The binder covers a patch of a Bacteroidota DUF3788 domain-containing protein where aromatic and aliphatic side chains on strands are bordered by loops carrying charged residues. It is a nanobody, numbered sequentially rather than by an antibody scheme. All structures and binding effects here come from prediction, not from experiment.

Target: MEAQMLLRDADIFPSDKILEEALGKNIHNVLLSFLEAVTNKEYGLVIEWRYYNDGKAWLGKAVYKKKTIFWLSVWEGFFKTSFFFTEKHLEAIAELDISETIKDEFAKAKTIGKLISMIFDVNKEDQLDDLLTVVRFKKSLK

Starting binder: EVQLVESGGGLVQAGGSLRLSCVASGIDLGFRGMAWYRQPPGNERDWVATIALAVRDYADSVKGRFTVSRDNAKNTLYLQMNSLEPEDTATYYCWDHEYDIWGQGTLVTVSS

In silico complex, binder last:
Amino acid sequence: MEAQMLLRDADIFPSDKILEEALGKNIHNVLLSFLEAVTNKEYGLVIEWRYYNDGKAWLGKAVYKKKTIFWLSVWEGFFKTSFFFTEKHLEAIAELDISETIKDEFAKAKTIGKLISMIFDVNKEDQLDDLLTVVRFKKSLK
Amino acid sequence: EVQLVESGGGLVQAGGSLRLSCVASGIDLGFRGMAWYRQPPGNERDWVATIALAVRDYADSVKGRFTVSRDNAKNTLYLQMNSLEPEDTATYYCWDHEYDIWGQGTLVTVSS
Repeated sequence: MEAQMLLRDADIFPSDKILEEALGKNIHNVLLSFLEAVTNKEYGLVIEWRYYNDGKAWLGKAVYKKKTIFWLSVWEGFFKTSFFFTEKHLEAIAELDISETIKDEFAKAKTIGKLISMIFDVNKEDQLDDLLTVVRFKKSLK
Repeated sequence: EVQLVESGGGLVQAGGSLRLSCVASGIDLGFRGMAWYRQPPGNERDWVATIALAVRDYADSVKGRFTVSRDNAKNTLYLQMNSLEPEDTATYYCWDHEYDIWGQGTLVTVSS
């Protein structure tokens, strides 16, 4: 059964209260921990929410100095972070200190033109260490 | 059954414009990863443009001239091609990443 994407009403901005209602308290707390970490002055990311008519949902864009680091979407039961890389990043990603499951999924991913996606479906706090490692890696790329 | 059907190809003079359409059935386009490819006569299929989430990316040879977009109300992916040149002559294909399916193609011929 495929999960349902949420935040589909263009008239309802995804405020903190709306995010909690969508994700529930536990997953929302994981999201808050993640967003707090990536928006602090060490990481320096800014989250820009916009409603995109072509997919009819709000997406968050996490930006560092005008570079998109990841996309954020909200689903029933989890939030999703979507990273885009290219084939020149394959070797470096294989060396990251993150789970082998994530690296295996990435190595097998079909490209979309030159883009290769790395996806985290996040519903637990213990997923954040790997996720933050990927955020730092993406930030470091020129 | 998931199907992609391209249309909008034809003969056009160099410097002209065309808009290709790719109508999907059996899936909703949403934020899906999709792409346009083209196959010039006697050559391999080359990547042209990608759309995924709100990201759009283009081959260097078409950057600034071609624009990919989609209209969810019509379940249609578009490729707007401006400033066409003879080297753009090809059969153009729409592709869906998730299902790895192709349309049948639409021929674009650009005359000098």

Each step edits the parent, the best binder so far.

Q: Step 1 combines p.Thr50Phe, p.Ala54Ile and p.Val55Trp in CDR2. Thr50 hydrogen-bonds to the target's Ile112 backbone, Ala54 touches target Tyr52 and Trp71, and Val55 touches target Trp71 and Phe84. What happens?

A: Computed binding goes down sharply, and the parent stays. No reliable pose emerges. Crowding and the lost hydroxyl are plausible causes, though the edits cannot be separated.

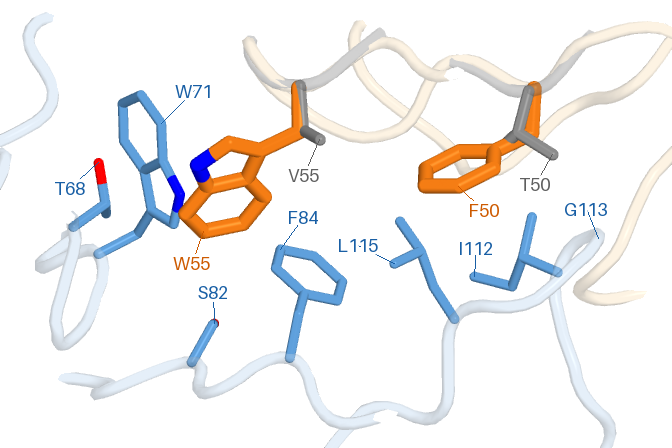
Binder edits p.Thr50Phe and p.Val55Trp, overlaid on the parent's pose near target Trp71, Phe84 and Ile112, with old side chains gray, new ones orange and target residues blue. Only one of the repeated predictions is pictured each time, with dashes for its possible hydrogen bonds; the text goes by what most predictions agree on, which may be fewer bonds.

Q: Step 2 makes p.Phe31Trp, p.Ala54Tyr and p.Val55Ala. Phe31, in CDR1, rests against target Met5, Tyr52, Gly55, Ala57 and Leu59, while Ala54 and Val55 share target Trp71. How does it fare?

A: The calculation strongly disfavors it, so it is dropped. Its placement is uncertain; two larger rings may fit poorly while alanine gives up packing.

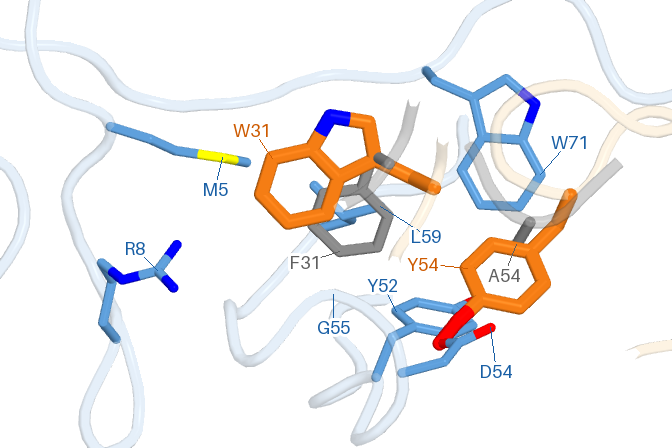
Edits p.Phe31Trp and p.Ala54Tyr near target Met5, Tyr52 and Trp71.

Q: Step 3 tries p.Val55Pro alone, where valine meets target Trp71 and Phe84. What follows?

A: Predicted binding is reduced, and valine stays. Proline touches both rings too, so the contacts do not explain the loss; its constrained backbone may suit the loop less well.

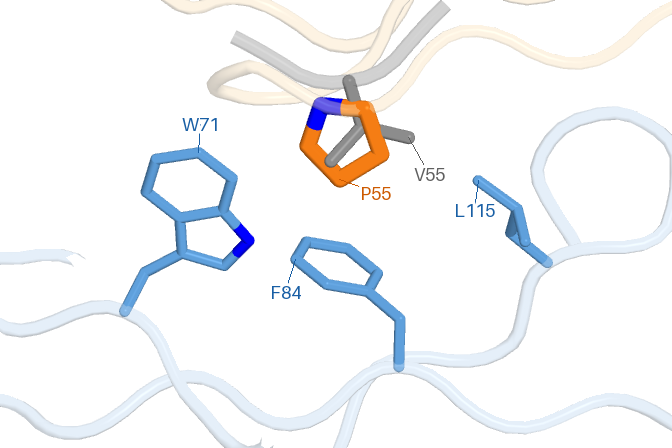
Edit p.Val55Pro beside target Trp71 and Phe84.

Q: Step 4 is p.His97Asp in CDR3. His97 lies against target Lys110 and Ile112 and hydrogen-bonds to that lysine's backbone. What is the effect?

A: Computed binding goes down, and histidine is retained. Aspartate touches only target Ile112, although binder Trp95 now reaches target Lys110. A ring's packing and hydrogen bond seem worth more here than a charge opposite the lysine's.

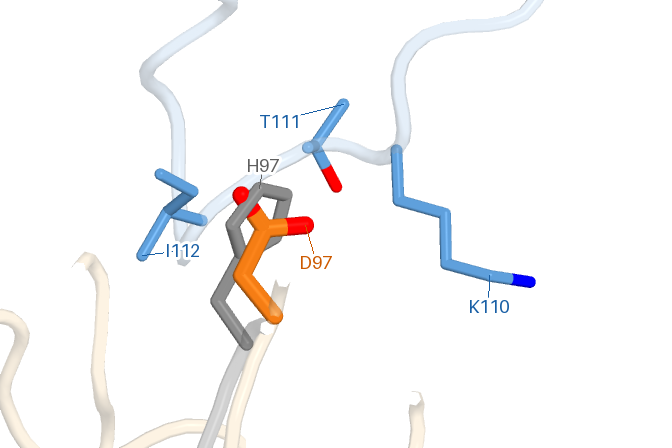
Edit p.His97Asp beside target Lys110 and Ile112.

Q: Step 5 joins p.Phe31Val, p.Leu53Lys and p.Ala54Met. Phe31 and Ala54 share target Tyr52, and Leu53 contacts target Leu59, Trp71 and Phe84. What results?

A: Predicted binding is greatly reduced, leaving the parent in place. The model finds no dependable arrangement. Losing a ring and putting charge into a hydrophobic patch could both contribute.

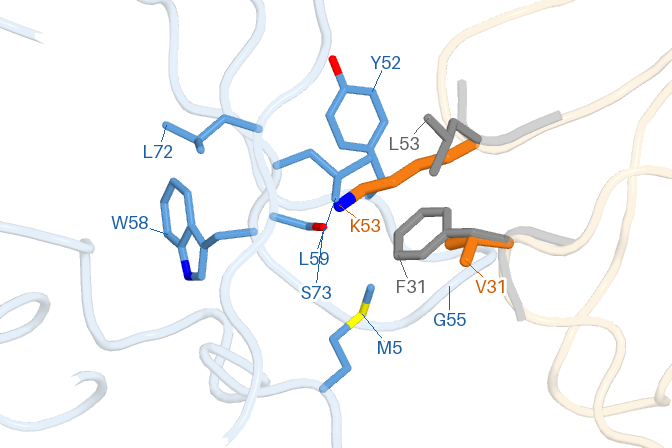
Edits p.Phe31Val and p.Leu53Lys, overlaid on the parent's pose near target Met5, Tyr52 and Leu59.

Q: Step 6 brings p.Leu29Val, p.Gly33Phe and p.Ala54Met. In CDR1, Leu29 has no lasting contact and Gly33 grazes target Ile112; Ala54 meets target Tyr52 and Trp71. How do they do?

A: Predicted binding is improved, and all three carry forward. Val29 stays off the interface, Phe33 reaches target Phe84, Ile112, Ser117 and Ile119, and Met54 adds target Asp54. Binder Phe31 also gains target Asp54, and binder Trp95 gains target Lys110. Filling vacant, largely nonpolar space probably helps, but no edit earns sole credit.

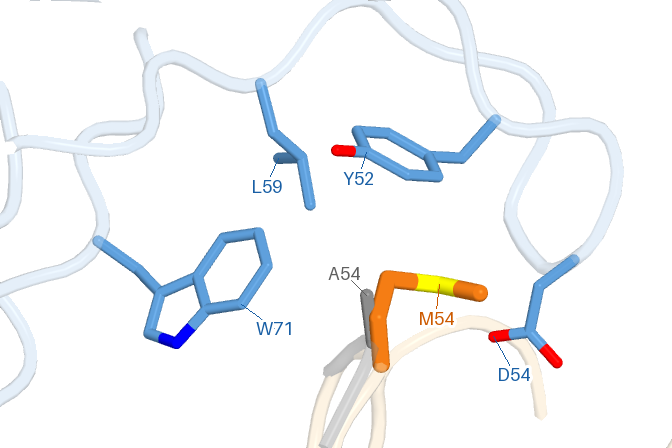
Edit p.Ala54Met among target Tyr52, Asp54, Leu59 and Trp71.

Q: Step 7 makes p.Tyr99Met in CDR3, where tyrosine hydrogen-bonds to target Glu2. What does the model say?

A: Computed binding goes down steeply, so tyrosine remains. The complex is no longer placed with confidence. Methionine lacks the hydroxyl, which suggests that this bond matters, though the ring may also support the loop.

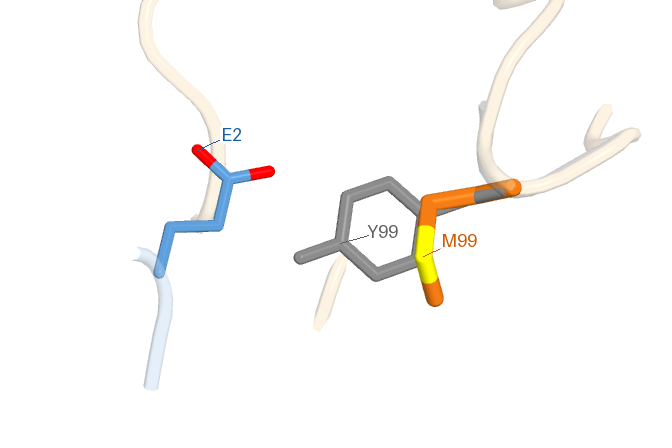
Edit p.Tyr99Met, overlaid on the parent's pose near target Glu2.

Q: Step 8 tries p.Ala52Trp in CDR2, where alanine sits against target Phe84. What comes of it?

A: The edit is heavily disfavored by the calculation and is discarded. No trustworthy pose results, probably because a snug site cannot hold so large a ring.

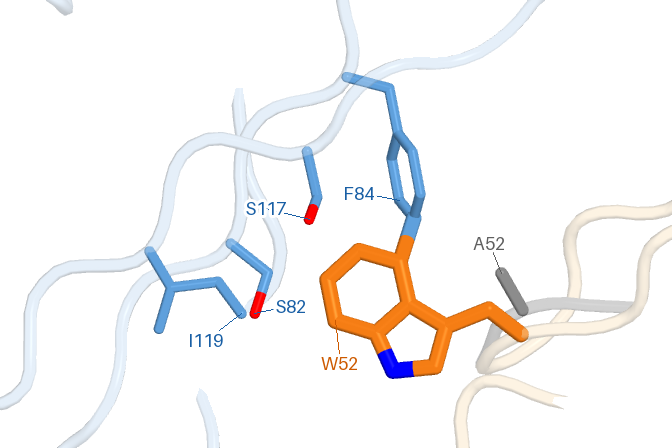
Edit p.Ala52Trp near target Ser82, Phe84, Ser117 and Ile119.

Q: Step 9 groups p.Phe31Val, p.Phe33Leu and p.Ala52Glu. Phe31 covers the area around target Tyr52 and forms a backbone hydrogen bond with target Asp54; Phe33 and Ala52 share target Phe84. What happens?

A: Predicted binding is much reduced, and the parent stands. The binder's position is unresolved. Removing two rings while adding charge beside a nonpolar residue offers several possible causes.

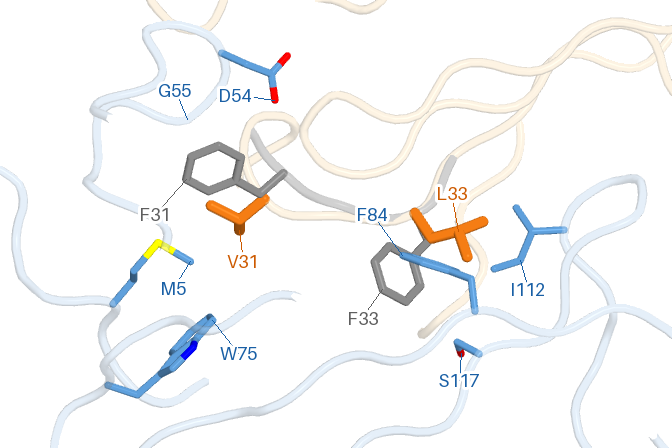
Edits p.Phe31Val and p.Phe33Leu, overlaid on the parent's pose near target Met5, Phe84 and Ile112.

Q: Step 10 makes p.Gly30Arg, p.Phe33Ala and p.Tyr99Phe. Gly30 brushes target Asp54 and Gly55, Phe33 spans target Phe84, Ile112, Ser117 and Ile119, and Tyr99 bonds to target Glu2. What is the outcome?

A: Computed binding goes far down, and none is kept. Arg30 touches target Gly55 but approaches the like-charged target Arg8, Ala33 keeps only target Ile112, and Phe99 loses steady contact. Binder Phe31 leaves target Asp54. Repulsion and these losses apparently outweigh a new hydrogen bond from binder Thr50 to the target's Gly113 backbone.

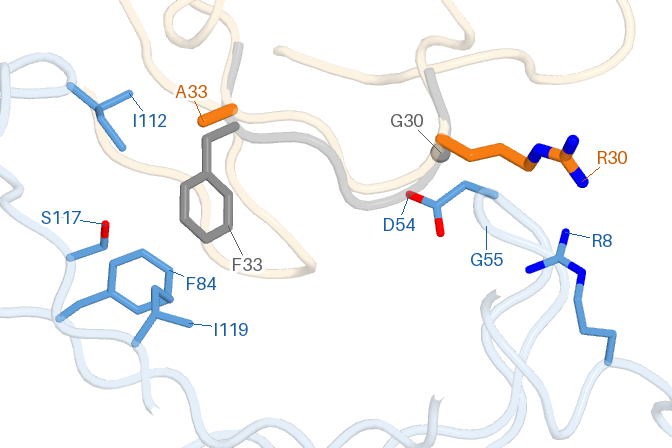
Edits p.Phe33Ala and p.Gly30Arg near target Arg8, Phe84 and Ile112.

Q: Step 11 is p.His97Tyr, replacing the ring that touches target Lys110 and Ile112 and bonds to that lysine's backbone. How does it compare?

A: The calculation favors it, making it the parent. Tyr97 keeps both packing partners and forms a backbone hydrogen bond with target Lys110, while binder Asp100 loses its salt bridge to that lysine. The contacts do not clearly explain the gain; the larger ring may cover the loop better.

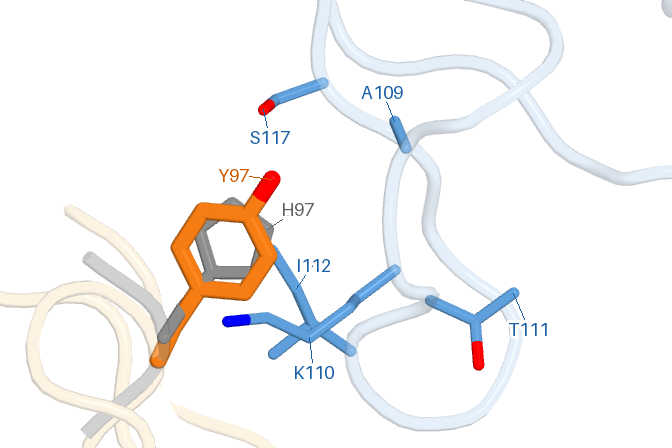
Edit p.His97Tyr beside target Lys110 and Ile112.

Q: Step 12 combines p.Asp28Phe, p.Ala52Trp and p.Val55Ile. Asp28, in CDR1, skims target Arg8; Ala52 and Val55 meet target Phe84, and Val55 also target Trp71. What follows?

A: Predicted binding is severely reduced, so the parent holds. No convincing pose appears. Trp52 was enough to do this in step 8, so little is learned about the other edits.

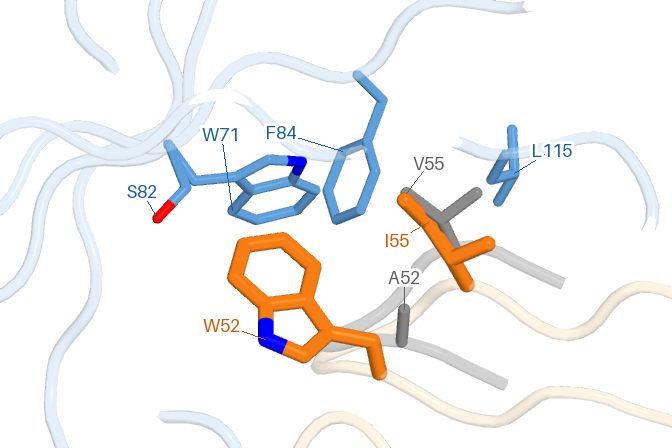
Edits p.Ala52Trp and p.Val55Ile near target Trp71 and Phe84.

Q: Step 13 makes p.Thr50Ile, p.Leu53His and p.Tyr97Pro. Thr50 bonds to the target's Ile112 backbone, Leu53 touches target Trp71 and Phe84, and Tyr97 lies along target Lys110 and Ile112. What results?

A: The set is strongly disfavored by the calculation and set aside. Its orientation is unreliable. Isoleucine and proline remove hydrogen-bond donors and histidine adds polarity to a greasy patch; any of these could be responsible.

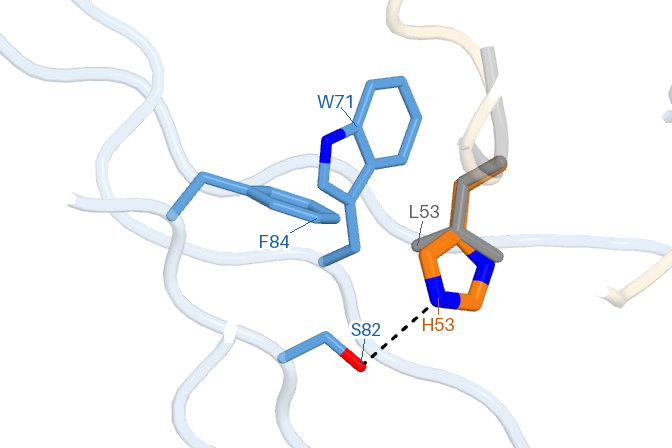
Edit p.Leu53His near target Trp71, Ser82 and Phe84.

Q: Step 14 joins p.Gly30Arg, p.Phe31Leu and p.Trp95Phe. Gly30 grazes target Asp54 and Gly55, Phe31 spreads across target Met5, Tyr52 and their neighbors, and Trp95, in CDR3, contacts target Lys110 and Ile112. How do they fare?

A: Computed binding goes down a long way, and the parent is kept. The model cannot settle on a pose. Smaller side chains may loosen packing, and arginine may again face target Arg8.

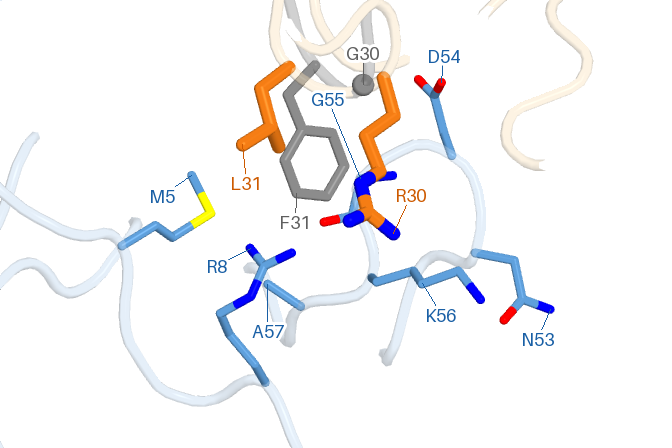
Edits p.Phe31Leu and p.Gly30Arg, overlaid on the parent's pose near target Met5, Arg8 and Asp54.

Q: Step 15 brings p.Asp28Thr, p.Arg56Leu and p.Asp57Ala. Asp28 skims target Arg8; in CDR2, Arg56 has no stable contact and Asp57 brushes target Lys114 and Leu115. What is the effect?

A: Predicted binding is improved, and all three are adopted. Thr28 and Leu56 make no persistent contact, while Ala57 settles against target Leu115. Binder Tyr37 gains a hydrogen bond to the target's Gly113 backbone, and binder Leu53 trades target Phe84 for Leu59. Removing charge beside a leucine may help, but that edit is not isolated.

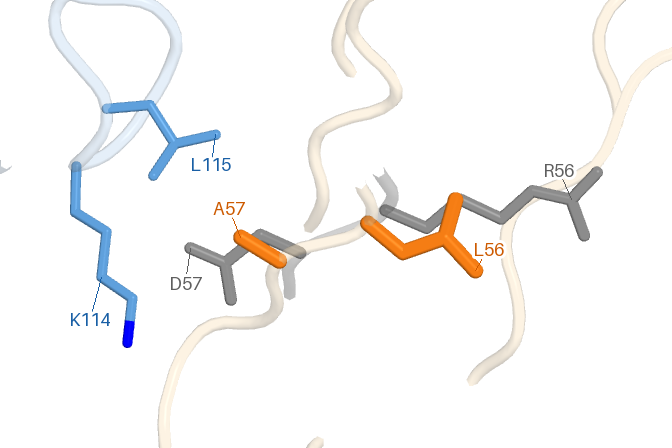
Edits p.Asp57Ala and p.Arg56Leu near target Lys114 and Leu115.

The best design carries the edits of steps 6, 11 and 15, with a confidently modelled interface and predicted binding far better than at the start.

Final binder: EVQLVESGGGLVQAGGSLRLSCVASGITVGFRFMAWYRQPPGNERDWVATIALMVLAYADSVKGRFTVSRDNAKNTLYLQMNSLEPEDTATYYCWDYEYDIWGQGTLVTVSS

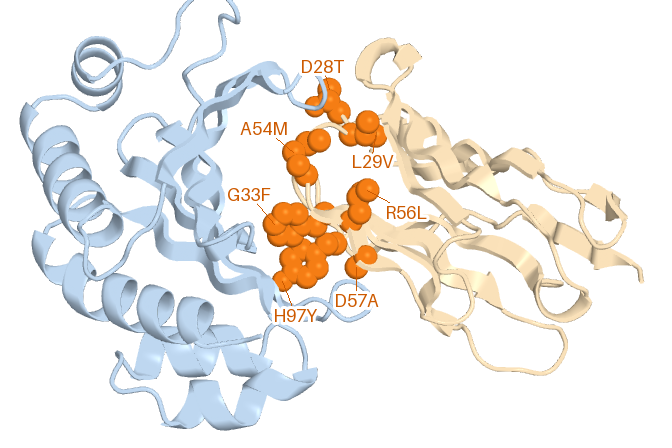
The final complex, with the target pale blue, the binder pale orange and side chains that differ from the start as orange spheres.

Against this target, the predictions favor nonpolar cover of the strands: binder Phe31 over target Met5, Tyr52 and Leu59, binder Phe33 against target Phe84 and Ile112, and binder Leu53, Met54 and Val55 around target Trp71. Small alanines suit binder position 52, by target Phe84, and 57, by target Leu115.

Along the target's Lys110 to Lys114 loop, the favored design sets binder Trp47, Trp95 and Tyr97, with binder Tyr37 and Thr50 hydrogen-bonding to the target backbone. Binder Arg70 and Asp100 form salt bridges with target Asp54 and Lys110, respectively. Binder Tyr99 appears worth keeping, although its bond to target Glu2 is not evident in the final model.

Single edits argue against binder Trp52, Pro55, Asp97 and Met99. With less certainty, combined edits argue against shrinking binder Phe31 or Phe33, putting charge on the hydrophobic patch, or placing arginine near target Arg8.